# Mutations at a nanobody interface with Beggiatoa small protein A

The nanobody covers a surface of Beggiatoa small protein A (tmRNA-binding) formed by β-strands and adjoining loops, where hydrophobic side chains lie among a few charged ones. All structures are predicted, and the effect of each mutation is deduced from the modelled interface rather than measured.

Target sequence: MIRHFFLTLVFMFGLTACGGSPINQANYDKIADDMPYSEVVKILGEPTRKDSSGINVGGFGLSGTEAEWEVEGIKINVVFVNDKVKIKNFKKQ

Starting nanobody: QVQLQESGGGLVQAGGSLRLSCTASGRTLSNYIMGWFRQAPGKDREFVAAIFWSRGSTDNAGSVKGRFTISRDNAKNTVYLQMNSLKPEDTAVYYCAARRLLPGSISGGIVYWGQGTQVTVSS

Computed backbone of the complex, before any changes:
Amino acid sequence: MIRHFFLTLVFMFGLTACGGSPINQANYDKIADDMPYSEVVKILGEPTRKDSSGINVGGFGLSGTEAEWEVEGIKINVVFVNDKVKIKNFKKQ
Amino acid sequence: QVQLQESGGGLVQAGGSLRLSCTASGRTLSNYIMGWFRQAPGKDREFVAAIFWSRGSTDNAGSVKGRFTISRDNAKNTVYLQMNSLKPEDTAVYYCAARRLLPGSISGGIVYWGQGTQVTVSS
Repeated sequence: MIRHFFLTLVFMFGLTACGGSPINQANYDKIADDMPYSEVVKILGEPTRKDSSGINVGGFGLSGTEAEWEVEGIKINVVFVNDKVKIKNFKKQ
Repeated sequence: QVQLQESGGGLVQAGGSLRLSCTASGRTLSNYIMGWFRQAPGKDREFVAAIFWSRGSTDNAGSVKGRFTISRDNAKNTVYLQMNSLKPEDTAVYYCAARRLLPGSISGGIVYWGQGTQVTVSS
């Protein structure tokens, strides 16, 4: 009983502490112009927040998504238009 | 505040070419999307092409893909629309548009429009 509870807790904490975050400069540099959203998620993992409802890109009638990946000290923002990377930004706090 | 001035419109025969220009003033364009829309008489305004200024990537409407090319001259703050193989259905007023697009501020903002330039394609 105690060992199963301990393994559950270690598994949860292990995921949060193991190997460092994929949200880093090296992985940011792998994001290419026109890369599909799904390929960005393979590199960075699921975004911390995603907003698809607020982009009518300059009144252009293009679908758009902004996604943000954030860990302590690092923030990556990517803007997608028609499912393709158009703008990326890396901030280190 | 961005001000846009189009030029290069006119009358051209079907199969011909024109190049439209749009010069921006008032701000640096590093985080802007610029593009072209057109409106034919009795029709809704439609998207033609856009360019993302900082990296130069482009998108074109399907109806003009392969015939129209959007490009920029960074030194002149100018966007071009090269229109080839023109058809009578390309007849419209062409409008330049620009909007700032920053990560974290993509919902809303001001769209700046030029006054428009007429393109007439005769059959």

Numbering is sequential along each chain and follows no antibody scheme. Initially, binder Ile33, Phe37, Phe47, Ala50 and Ala97 gather around target Phe60. CDR2 forms salt bridges with target Asp33 and Lys86, while CDR3 lies across the strands. Each variant mutates the running best, beginning with this nanobody.

## 1. Leu101Pro/Gly104Leu

In CDR3, Leu101 rests on target Ile87, and the Gly104 backbone hydrogen-bonds to target Glu66. Predicted affinity decreases, so the starting design stays. No reliable pose emerges; proline or the loss of a flexible glycine may distort the loop.

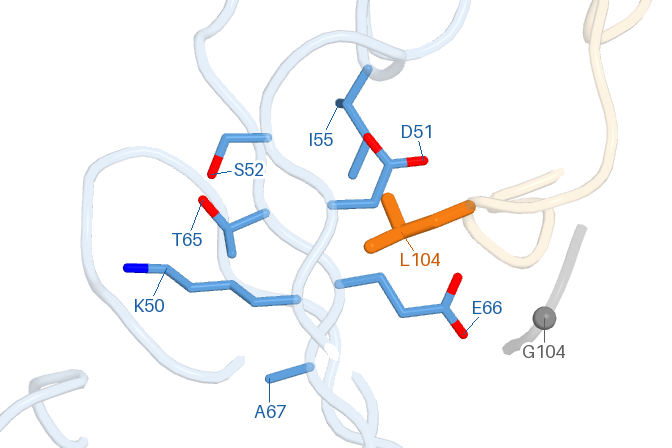
Gly104Leu overlaid on the earlier pose, with the old residue gray, the new one orange, and target residues including Ile55, Thr65 and Glu66 blue. Only one of the repeated predictions is pictured each time, with dashes for its possible hydrogen bonds; some don't hold up in repeat predictions, and the text doesn't count them.

## 2. Arg99Tyr

Arg99 in CDR3 lies against target Gly58. With tyrosine, predicted affinity increases, and the variant becomes the running best. The ring reaches target Val57 and Phe60 as well as Gly58, and probably suits this nonpolar patch better than a charge does. The pose shifts, bringing framework Phe37 and Phe47 onto target Gly59 and Gly61, respectively, while binder Gly104 loses its hydrogen bond.

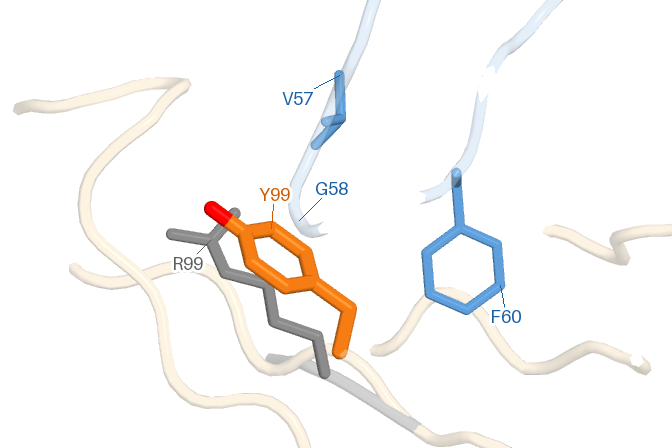
Arg99Tyr beside target Val57, Gly58 and Phe60, with the old binder overlaid on the new pose.

## 3. Ile33Tyr/Arg55Asn

Ile33 in CDR1 contacts target Phe60, and Arg55 in CDR2 forms a salt bridge with target Asp33. Predicted affinity increases, and both mutations are kept.

In a shifted pose, Tyr33 spans target Phe60, Leu62 and Val81, while Asn55 touches target Asp33 and hydrogen-bonds to Asp34. Binder Asn31 now meets target Ile87, and binder Leu101 gains target Val79 and Val81. Broader hydrophobic packing may outweigh the lost salt bridge, although neither mutation can be credited alone.

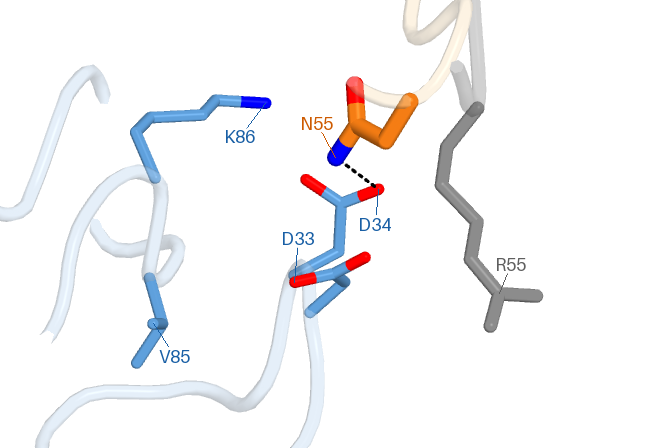
Arg55Asn near target Asp33, Asp34 and Lys86.

## 4. Ser57Phe/Val111Glu

Ser57 in CDR2 hydrogen-bonds to target Lys86, and Val111 in CDR3 touches target Val57. The pair is discarded after a large decrease in predicted affinity. The binder cannot be placed reliably, perhaps because phenylalanine removes the hydrogen bond or glutamate puts a charge against a nonpolar side chain.

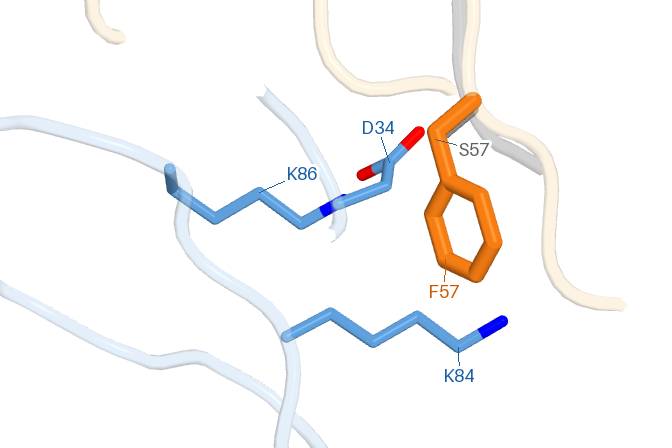
Ser57Phe near target Asp34, Lys84 and Lys86.

## 5. Phe52Trp

Phe52 in CDR2 leans on target Lys86. Predicted affinity is essentially unchanged, and the running best keeps phenylalanine. The larger ring also reaches target Ile87, and binder Ile106 gains target Glu66, but binder Asn55 loses target Asp33. These changes may offset one another.

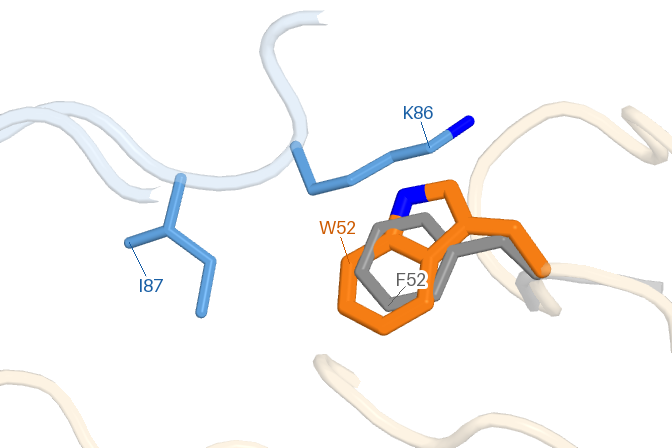
Phe52Trp beside target Lys86 and Ile87.

## 6. Asn55Pro/Leu101Asn

Asn55 engages target Asp33 and Asp34, while Leu101 sits among target Val79, Val81, Lys86 and Ile87. Predicted affinity decreases sharply, and neither mutation is retained. The pose is uncertain, but proline lacks the hydrogen-bonding amide of Asn55, and asparagine is probably too polar for the leucine's site.

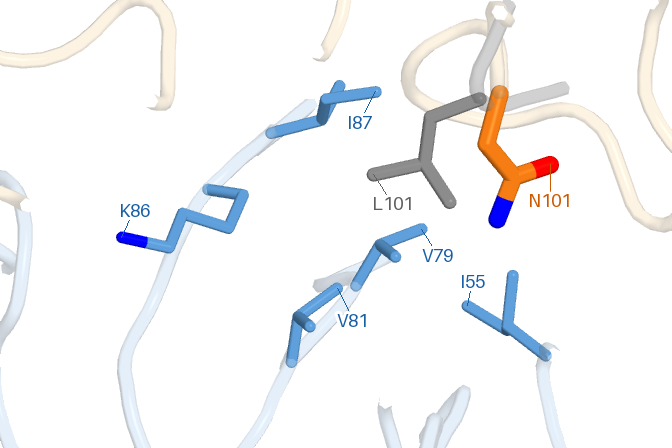
Leu101Asn overlaid on the earlier pose, among target Val79, Val81, Lys86 and Ile87.

## 7. Phe52Leu/Ile106Val

Phe52 contacts target Lys86, and Ile106 in CDR3 covers target Gly64, Thr65 and Val79. A steep decrease in predicted affinity leaves the running best in place. No dependable complex is modelled. Both replacements are hydrophobic but smaller, so either could leave the interface underfilled.

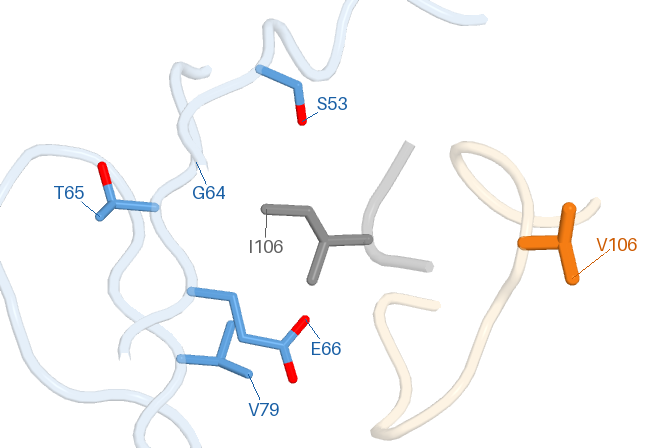
Ile106Val overlaid on the earlier pose, near target Gly64, Thr65, Glu66 and Val79.

## 8. Tyr33Ile/Ser57Lys

Tyr33, which here reverts to isoleucine, touches target Phe60, Leu62 and Val81; Ser57 hydrogen-bonds to target Lys86. Predicted affinity decreases greatly, and the variant is dropped. With no trustworthy pose, plausible causes are lost aromatic packing and repulsion between the new lysine and target Lys86.

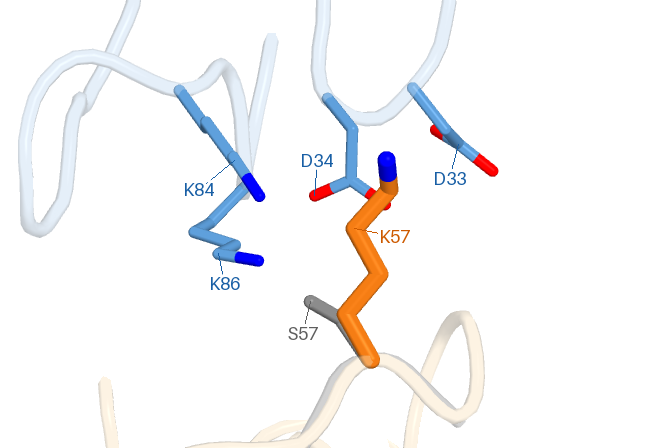
Ser57Lys overlaid on the earlier pose, near target Asp34, Lys84 and Lys86.

## 9. Phe52Leu/Tyr99Phe

Phe52 rests on target Lys86, and Tyr99 now contacts target Ile55, Val57 and Phe60. The running best stands, as predicted affinity decreases sharply. The binding orientation is unresolved. Phe52Leu also appears in variant 7, suggesting that an aromatic ring matters there, though losing the Tyr99 hydroxyl may contribute.

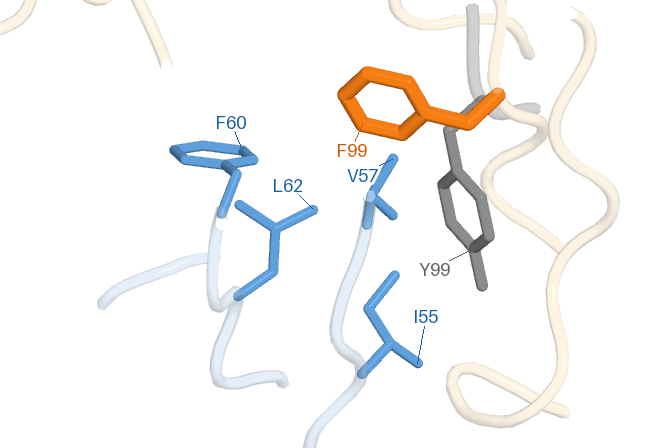
Tyr99Phe near target Ile55, Val57, Phe60 and Leu62.

## 10. Asp59Lys/Tyr99Lys

Asp59 in CDR2 only grazes target Leu62 and Asn82, whereas Tyr99 lies against target Ile55, Val57 and Phe60. The two lysines decrease predicted affinity and are not kept. Lys59 contacts target Leu62, and Lys99 touches target Val57, Gly58 and Phe60 but not Ile55. Like the original arginine, a flexible cation at binder position 99 may suit this patch poorly, although the charge reversal at 59 could also matter.

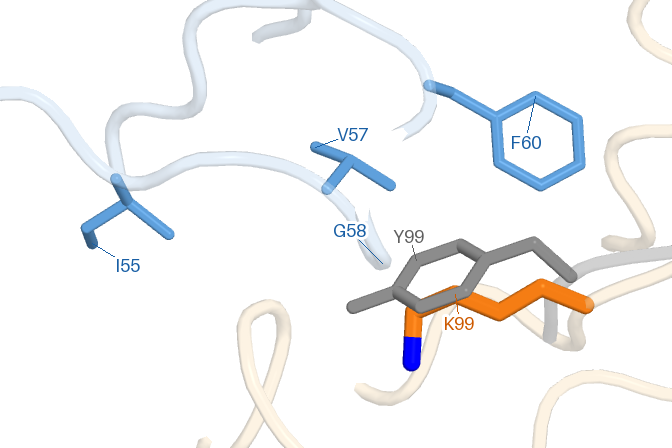
Tyr99Lys near target Ile55, Val57, Gly58 and Phe60.

## 11. Ala97Ile/Leu101Met

Ala97, at the base of CDR3, brushes target Phe60, and Leu101 contacts target Val79, Val81, Lys86 and Ile87. Predicted affinity shows a large decrease, so both original residues stay. No convincing pose is found. Isoleucine may crowd its surroundings, or methionine may fit the strand surface less closely than branched leucine.

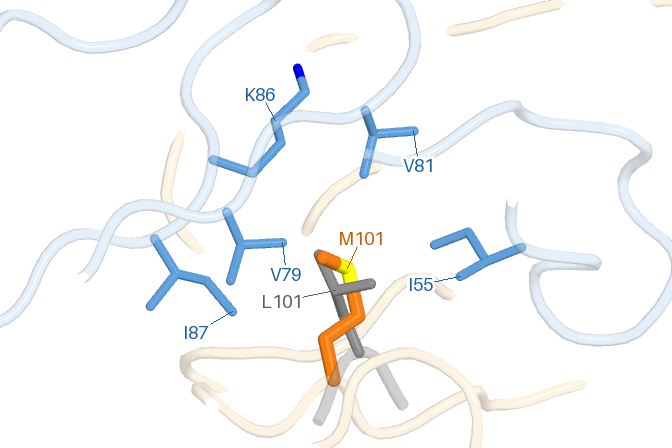
Leu101Met among target Val79, Val81, Lys86 and Ile87.

## 12. Tyr99Phe/Gly104Tyr

Tyr99 covers target Ile55, Val57 and Phe60, and in the running best the Gly104 backbone again hydrogen-bonds to target Glu66. Predicted affinity decreases, and the pair is set aside. Tyr104 preserves that bond and reaches target Asn77, but Phe99 retains only target Val57, and binder Pro103 loses target Val79. The Tyr99 hydroxyl may help position its ring, or added bulk at 104 may displace the loop.

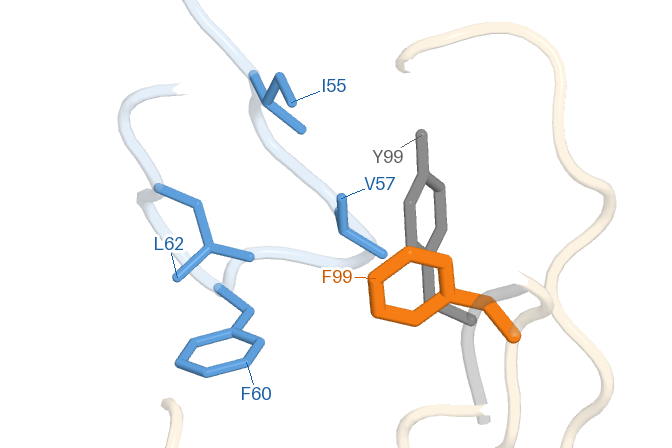
Tyr99Phe with target Ile55, Val57, Phe60 and Leu62.

## 13. Ala50Phe/Gly108Gln

Ala50 in CDR2 touches target Phe60, while Gly108 in CDR3 has no consistent target contact. An increase in predicted affinity makes this the running best. Phe50 contacts both target Val57 and Phe60, whereas Gln108 finds no stable partner. Fuller hydrophobic packing is the likely reason, though an effect of glutamine on loop shape cannot be excluded.

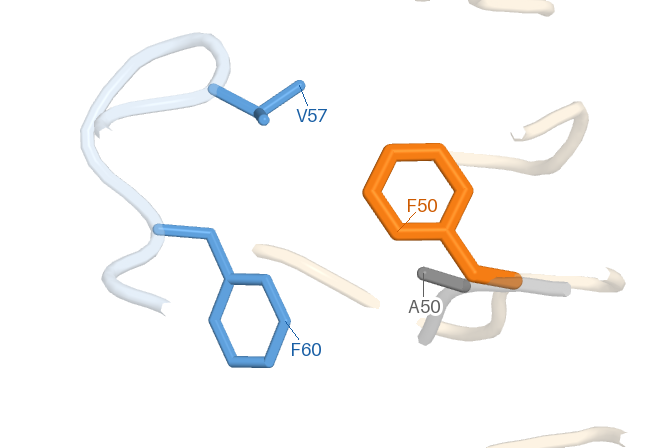
Ala50Phe beside target Val57 and Phe60.

## 14. Phe52Trp/Ser105Asp

Phe52 lies against target Lys86, and Ser105 in CDR3 makes no lasting target contact. Predicted affinity stays about level, and the variant is not adopted. Trp52 adds target Ile87, Asp105 skims target Glu66, and binder Ile106 also gains that glutamate. Binder Asn55, Leu101 and Pro103 lose target Asp33, Lys86 and Val79, respectively, which may cancel the gains.

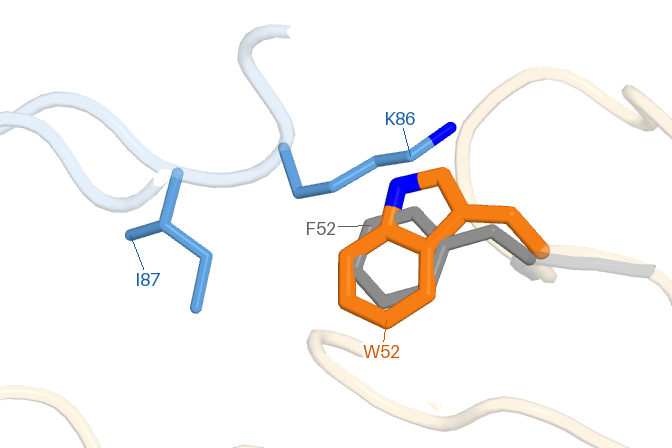
Phe52Trp with target Lys86 and Ile87.

## 15. Asn31Asp

Asn31 in CDR1 rests on target Ile87. This single mutation decreases predicted affinity greatly and is rejected. No reliable pose is available to explain the size of the effect. Because the two side chains have nearly the same shape, the cost may come from placing a negative charge against a hydrophobic residue.

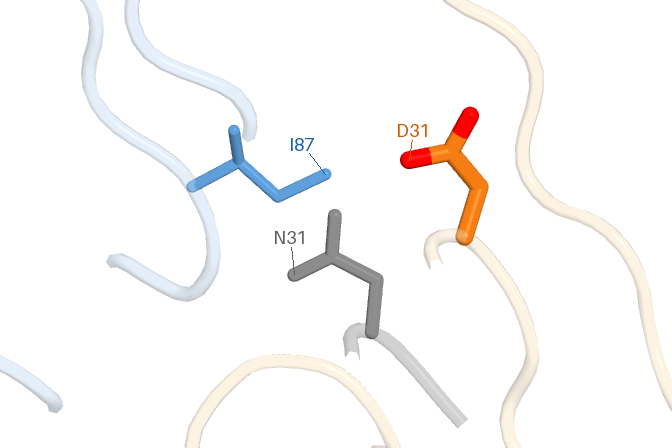
Asn31Asp beside target Ile87.

## 16. Phe52Trp/Ile110Pro

Phe52 contacts target Lys86, while Ile110 in CDR3 has no regular partner on the target. Predicted affinity increases, and both mutations are kept. Trp52 adds target Ile87, binder Ile106 gains target Glu66, and binder Asn55 loses target Asp33. The same changes accompany the neutral variant 5, so contacts do not explain the gain. Pro110 makes no consistent target contact but may stiffen CDR3 favorably, possibly in concert with tryptophan.

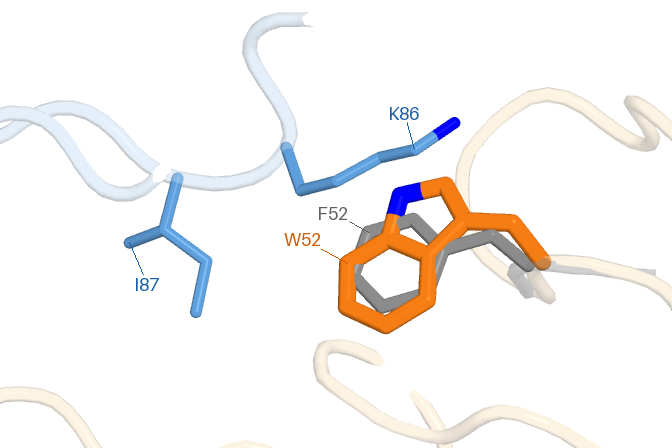
Phe52Trp near target Lys86 and Ile87.

## The resulting design

Variant 16 is the best overall, with a confidently modelled interface and a large increase in predicted affinity over the start. It carries Ile33Tyr/Ala50Phe/Phe52Trp/Arg55Asn/Arg99Tyr/Gly108Gln/Ile110Pro.

Final nanobody: QVQLQESGGGLVQAGGSLRLSCTASGRTLSNYYMGWFRQAPGKDREFVAFIWWSNGSTDNAGSVKGRFTISRDNAKNTVYLQMNSLKPEDTAVYYCAAYRLLPGSISQGPVYWGQGTQVTVSS

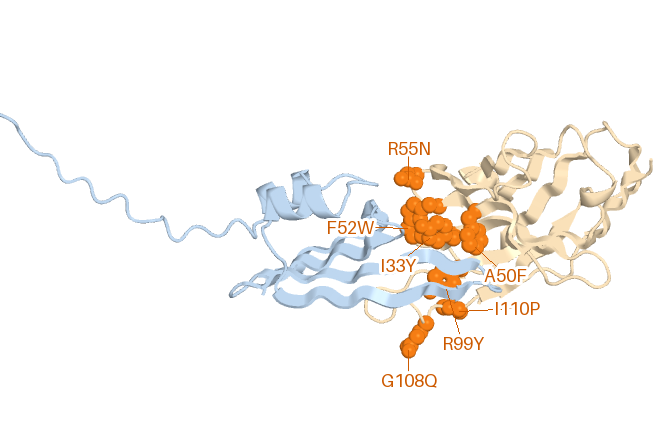
The whole final complex, with the target pale blue, the binder pale orange, and side chains that differ from the start as orange spheres.

## What this target wants from a binder

The predictions favor aromatic coverage of the patch formed by target Ile55, Val57 and Phe60, supplied by binder Phe37, Phe47, Phe50 and Tyr99, with Val111 alongside. Over target Val79, Val81 and Ile87, they favor close hydrophobic packing from binder Tyr33, Leu101, Pro103 and Ile106. Binder position 52 appears to need an aromatic ring against target Lys86, and position 31 a neutral side chain against target Ile87.

Uncharged groups supply the modelled hydrogen bonds: binder Asn55, Ser57 and the Gly104 backbone pair with target Asp34, Lys86 and Glu66, respectively. Binder Gln108 and Pro110 may help indirectly.

The predictions disfavor charge beside the hydrophobic patches, most clearly at binder positions 31 and 99. On the less certain evidence of paired mutations, they also argue against shrinking binder residues 33, 52 or 106, and against replacing Ser57, Tyr99, Leu101 or Gly104.